User: The target is the nucleoside diphosphate kinase regulator from Inquilinus: MSRSSLPKRPEIHVTAGDFDRLAALADAAADAFPAIADFLADELERAQIIDAAAAKGVVQMHSTVSYRDAETGDEHTVTLVYPEEADIEAGRLSVLTPVGVALIGLRRGQTITWVTPSGKPRNLTVTKIERAQAAA

The starting design is an 89-residue minibinder: MDEEFKEFLEKVLERVKKFKEEVLELEKRREKIKDSLLAVFKFEFDYYYLYESIKLLKEGNPEFEKELEEIKDEVKKFYKKFKKILRKQ

Where does it sit?

Advisor: Its second helix lies across a largely nonpolar target surface that includes L25, F33, P83, I88, L93 and L96 to V99. The first helix reaches the target loop holding P117 and S118, and the third meets the acidic stretch from target E84 to E89. All structures and effects on binding here are computed estimates, not measurements.

User: Binder L37, in the second helix, touches target L25 and E84. Should L37F be considered a gain-of-binding variant?

Advisor: No, predicted binding is about neutral. The ring keeps target L25 and trades E84 for A28 and P83, while binder Y79 loses target D87. The changes seem to even out, so the starting design remains the running best.

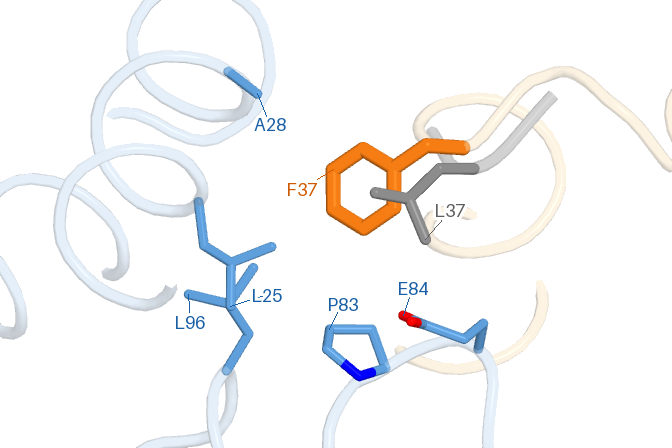
L37F near target L25, A28, P83 and E84, with the old side chain gray, the new one orange and target residues blue. Here and below, any dashes link polar atoms that lie close in one sampled model; the text counts only contacts that most of the models share.

User: Binder E59, further along that helix, forms a salt bridge with target R122, touches T72 and lies near the like-charged D69. Is binding preserved, improved or reduced following E59R?

Advisor: Greatly reduced, in the prediction, and the binder no longer has a reliable placement. Arginine might suit target D69, but it turns the attraction to R122 into repulsion, which probably matters more.

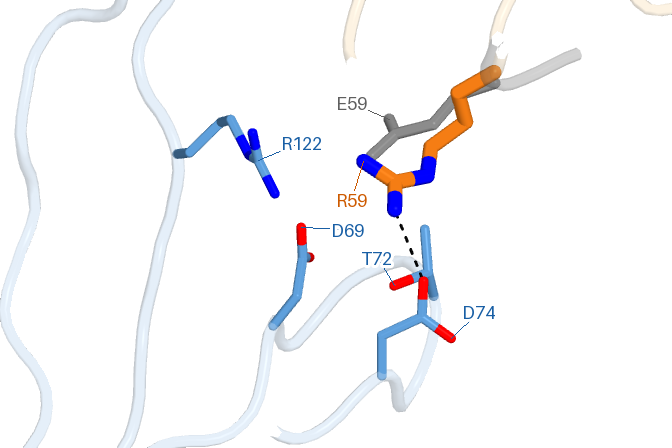
E59R with target D69, T72, D74 and R122.

User: Binder F8, in the first helix, rests against target P117 and S118. Binder K83, in the third, touches target D87 and hydrogen-bonds to the backbone of A86. Is F8S with K83Y an upgrade or a downgrade?

Advisor: A large predicted downgrade, with no trustworthy bound arrangement. Serine cannot cover a proline as an aromatic ring does, and tyrosine removes a positive charge beside an acidic loop. Either could be responsible.

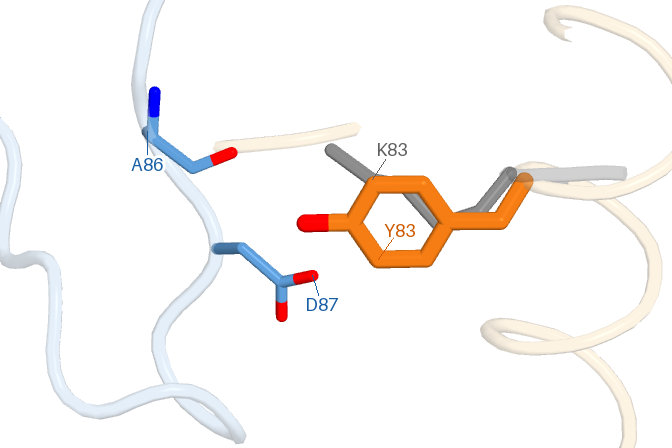
K83Y with target A86 and D87, the mutant laid onto the earlier design's pose.

User: Binder Y48, midway along the second helix, contacts target I88, L93, T97 and P98. What does Y48S do to binding?

Advisor: It weakens predicted binding. Serine only grazes target I88 and T97. Binder F41 picks up target L25, but binder F45 and Y79 lose target T97 and D87, respectively. This nonpolar patch probably needs a large side chain to fill it.

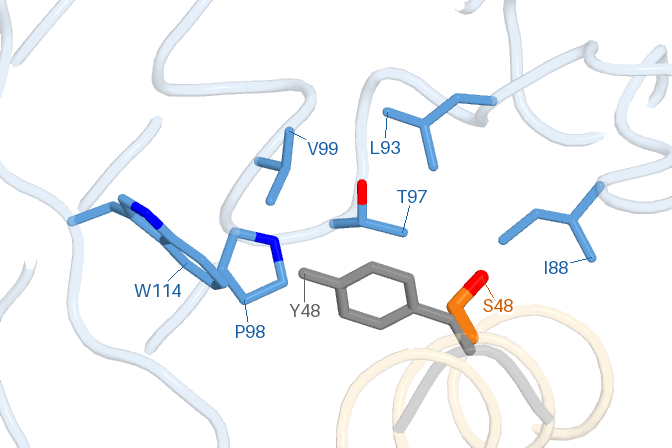
Y48S with target I88, L93, T97 and P98.

User: Binder L86, in the third helix, has no lasting contact with the target. Does L86R push affinity up or down?

Advisor: Up, as modelled, and this mutant becomes the running best. The arginine just brushes target E84, and binder Y79 loses target D87. Such thin contact explains little, though a positive charge near this acidic stretch plausibly helps.

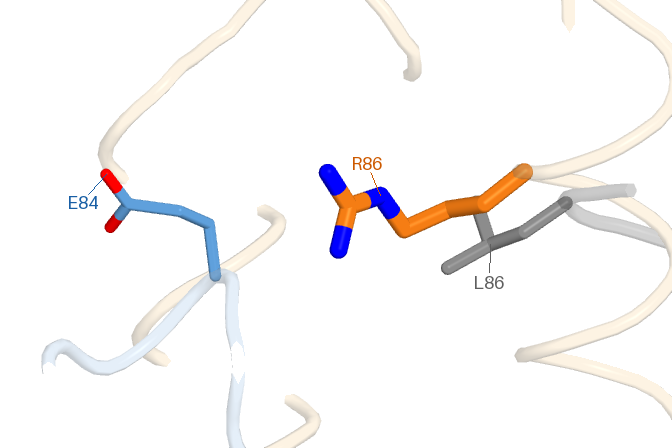
L86R beside target E84.

User: Binder F41 sits against target L25, F33, P83 and L96, and binder E59 still pairs with target R122. How would you characterise the impact of F41L with E59L on the bound state?

Advisor: It is predicted to be strongly destabilised, leaving the binder's position uncertain. One leucine offers the nonpolar pocket less bulk, and the other cannot form the salt bridge. Their shares of the loss cannot be separated.

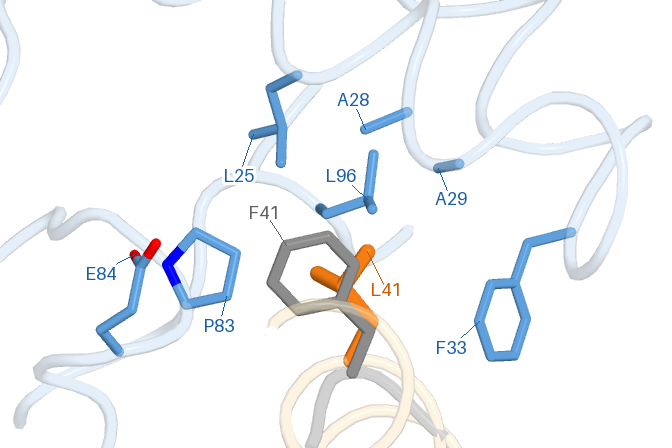
F41L among target L25, F33, P83 and L96.

User: In the running best, binder F8 covers target P117 and S118, binder L37 has no consistent contact, and binder E59 bridges to target R122. Should F8Q, L37Y and E59M together be considered a gain-of-binding variant?

Advisor: No, the mutant is expected to lose a great deal of binding, and no dependable complex emerges. Giving up both the ring and the salt bridge is a likely cause, although the tyrosine may contribute.

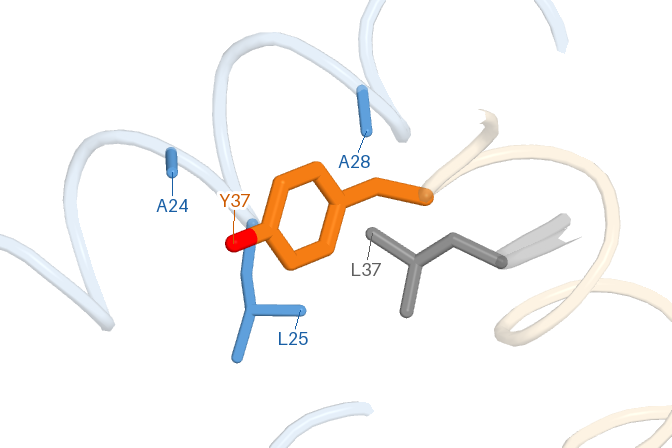
L37Y near target A24, L25 and A28.

User: Binder K42 touches target F33, binder Y48 lies on target L93, T97 and P98, and binder K76 forms a salt bridge with target E89. Is binding preserved, improved or reduced following K42F, Y48F and K76R?

Advisor: Preserved, by prediction, so the running best stands. Binder F42 adds target A32, binder F48 adds target I88, V99 and W114, and binder R76 keeps the bridge. Binder V40, F41 and E52 also gain contacts. The wider interface brings no clear benefit, perhaps because the replacements offset one another.

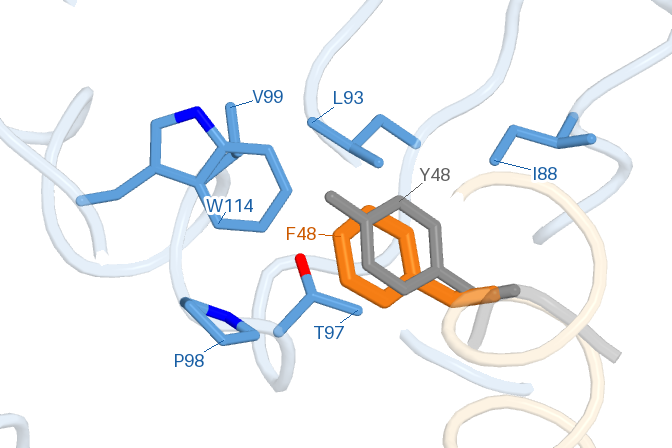
Y48F with target I88, L93, T97, P98, V99 and W114.

User: Back to binder E59, with its bridge to target R122 and its contact with T72. Is E59D an upgrade or a downgrade?

Advisor: A downgrade in predicted binding. Aspartate keeps the charge but loses the bridge and only skims target T72. It is one carbon shorter, which suggests that this position needs reach as well as negative charge.

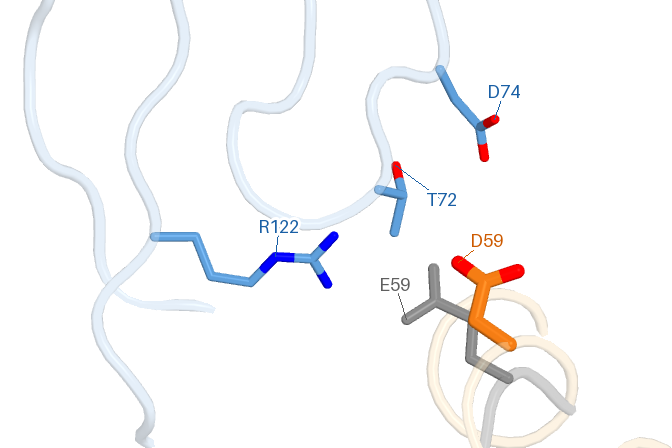
E59D with target T72, D74 and R122.

User: What does F8M do to binding, given that the binder's ring lies against target P117 and S118?

Advisor: It weakens binding in the model. Methionine touches the same residues, and binder L38 even gains target A32 and F33, so the contacts alone do not explain it. A flat, rigid ring may fit against proline better than a flexible chain does.

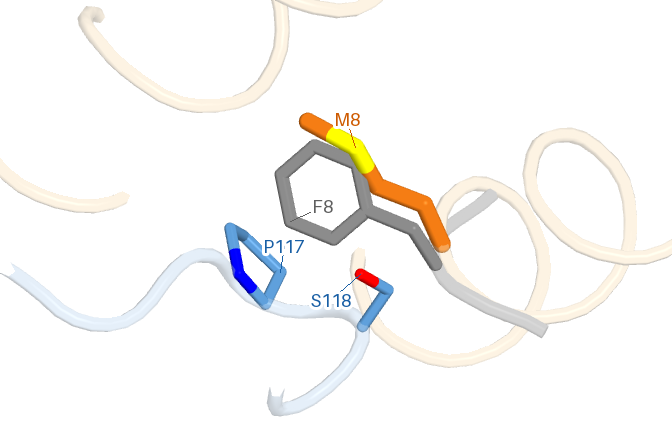
F8M with target P117 and S118, the old binder laid onto the new pose.

User: Along the binder's second helix, E44 touches target A86, E52 touches target P117, and L56 touches target T116 and P117. Do E44L, E52I and L56H together push affinity up or down?

Advisor: Sharply down, the prediction says, with no credible docking. The mutant makes two acidic positions nonpolar and one nonpolar position more polar. That may upset the fit around target P117, but no single replacement can be blamed.

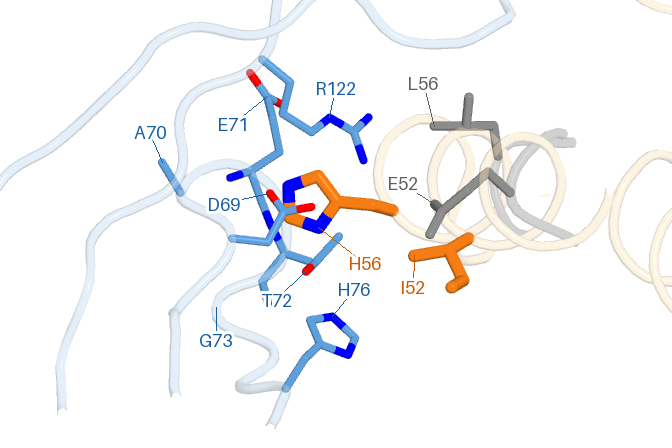
L56H and E52I with target D69, T72, H76 and R122, the mutant laid onto the earlier design's pose.

User: Binder F41 contacts target L25, F33, P83 and L96. Binder Y79 lightly touches target A86 and D87, and binder R86 grazes target E84. How do F41L, Y79L and R86S affect the bound state?

Advisor: The modelled bound state is destabilised. Binder L41 stays in the pocket but exchanges target F33 for A29, while binder L79 and S86 make no lasting contact. Binder E59 also moves away from target D69. Loosening the hold on the acidic stretch could explain the loss, as could the altered pocket fit.

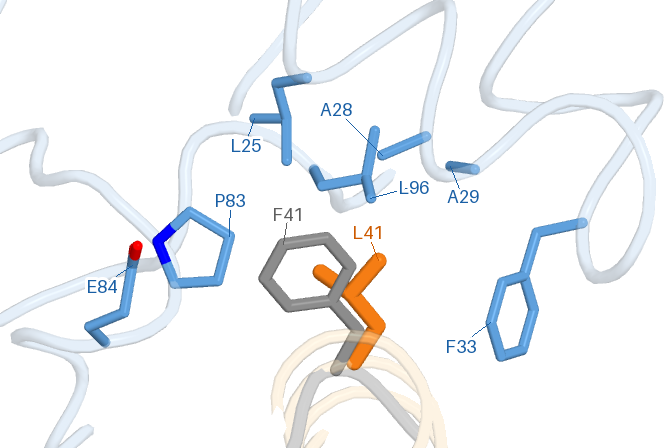
F41L with target L25, A29, F33, P83 and L96.

User: Binder F8 meets target P117 and S118, and binder K76 pairs with target E89. Should F8S with K76R be considered a gain-of-binding variant?

Advisor: No, predicted binding falls steeply. Binder S8 loses touch with the target, and binder F45 loses target T97. The arginine keeps its bridge and appeared earlier in a neutral mutant, so F8S is the likelier cause.

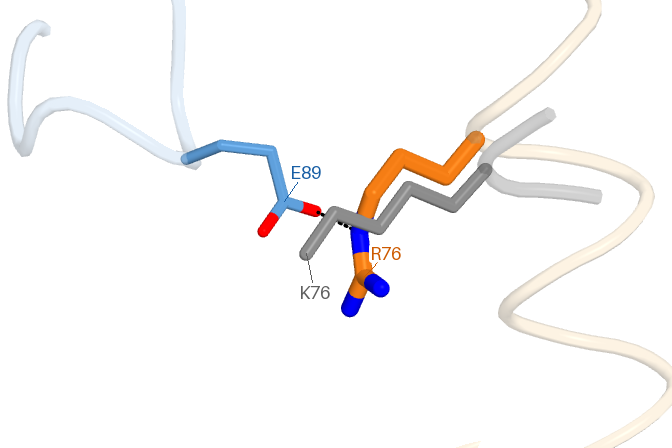
K76R with target E89.

User: Binder V12, in the first helix, makes no regular target contact, and binder K55 only brushes target H76. Is binding preserved, improved or reduced following V12T and K55D?

Advisor: Reduced, as computed. Neither new residue holds a target contact, so the interface offers little explanation. Threonine and aspartate are both poor helix formers and might unsettle the binder itself.

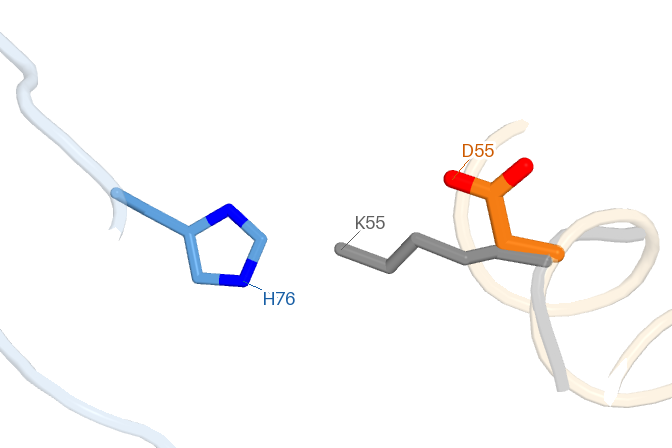
K55D near target H76.

User: Binder D35 sits in a loop with no stable target contact. Binder F41 lies against target L25, F33, P83 and L96, and binder K83 hydrogen-bonds to the backbone of target A86. Are D35G, F41I and K83V together an upgrade or a downgrade?

Advisor: A predicted upgrade, and all three carry into the running best. Binder I41 keeps the pocket contacts, G35 makes none, and V83 grazes target D87. Binder L37, V40 and Y79 gain target E84, P83 and D87, respectively, while binder F45 loses target T97. A compact isoleucine or a more flexible loop may let the helix settle closer, but neither effect is isolated.

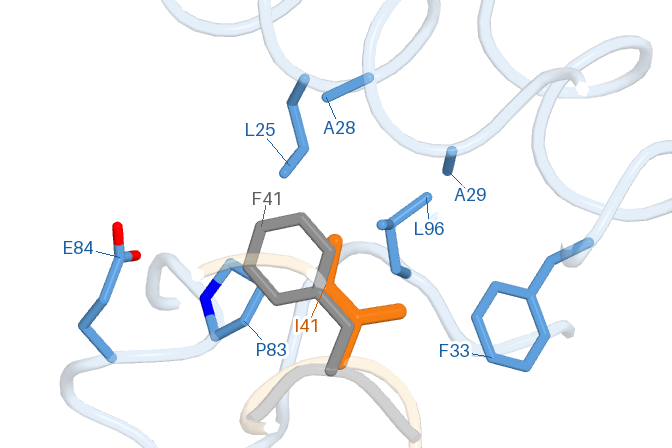
F41I among target L25, F33, P83 and L96.

User: Binder Y51 now touches target I88 and E89. Binder Y79 lies along target D87 to E89, hydrogen-bonding to the I88 backbone. Binder R87 bridges to target D87, close to the like-charged R92. What do Y51F, Y79A and R87L do to binding?

Advisor: They greatly weaken predicted binding. Binder F51 keeps only target I88, binder A79 and L87 lose their contacts, and binder Y47 loses target E89 too. Removing so many polar partners from the acidic stretch together is the probable reason.

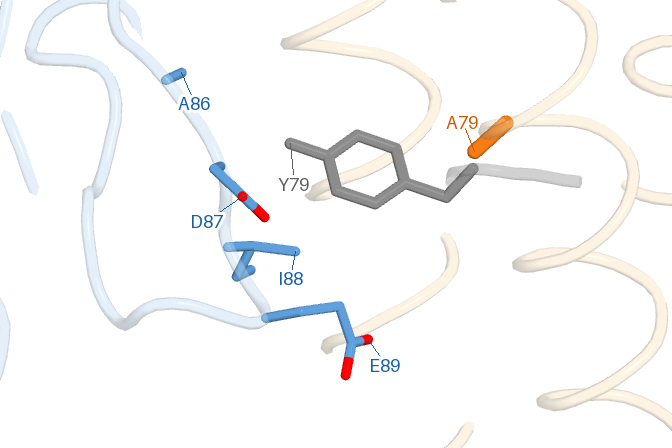
Y79A with target A86, D87, I88 and E89.

User: Binder Y48 contacts target I88, L93, T97 and P98, and binder Y49 touches target P117. Does Y48F with Y49W push affinity up or down?

Advisor: Up, according to the model, making this the running best. Binder F48 gives up target I88 but gains V99 and W114. Binder W49 stays on target P117, which binder L56 leaves. Dropping the hydroxyl may suit the nonpolar patch, and tryptophan may cover proline more fully. Y48F also appeared in a neutral mutant, so the credit belongs to the pair.

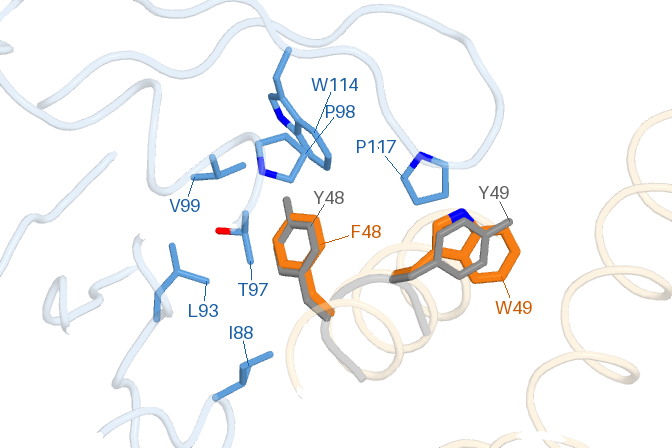
Y48F and Y49W with target L93, P98, V99, W114 and P117.

User: Which design is best overall?

Advisor: The one carrying D35G, F41I, Y48F, Y49W, K83V and L86R. It is predicted to bind far better than the start, with a confidently modelled interface: MDEEFKEFLEKVLERVKKFKEEVLELEKRREKIKGSLLAVIKFEFDYFWLYESIKLLKEGNPEFEKELEEIKDEVKKFYKKFVKIRRKQ

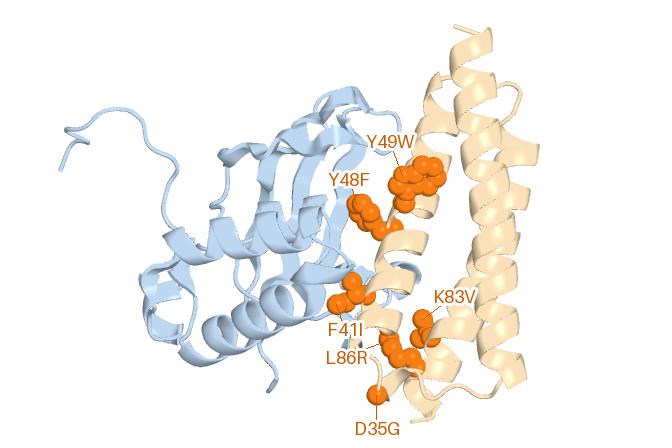
The whole final complex, with the target pale blue, the binder pale orange and side chains that differ from the start as orange spheres.

User: What does this target want from a binder?

Advisor: The predictions favor a nonpolar centre with well-placed charges around it. At binder position 48, they favor an aromatic ring over target L93 and P98. At binder 41, isoleucine or phenylalanine suits the pocket by target F33, P83 and L96. Target P117 is best covered by phenylalanine at binder 8, with tryptophan at 49 in the best design.

At the edges, they favor glutamate at binder 59 to reach target R122. Facing target E84 to E89, the best design has tyrosines at 47, 51 and 79 and positive residues at 72, 76, 86 and 87, though only R86 is tested alone.

The predictions argue against replacing binder F8, shrinking position 48 to serine, shortening or reversing the charge at 59, and stripping polar partners from the target's acidic stretch. Extra contacts alone do not reliably improve predicted binding.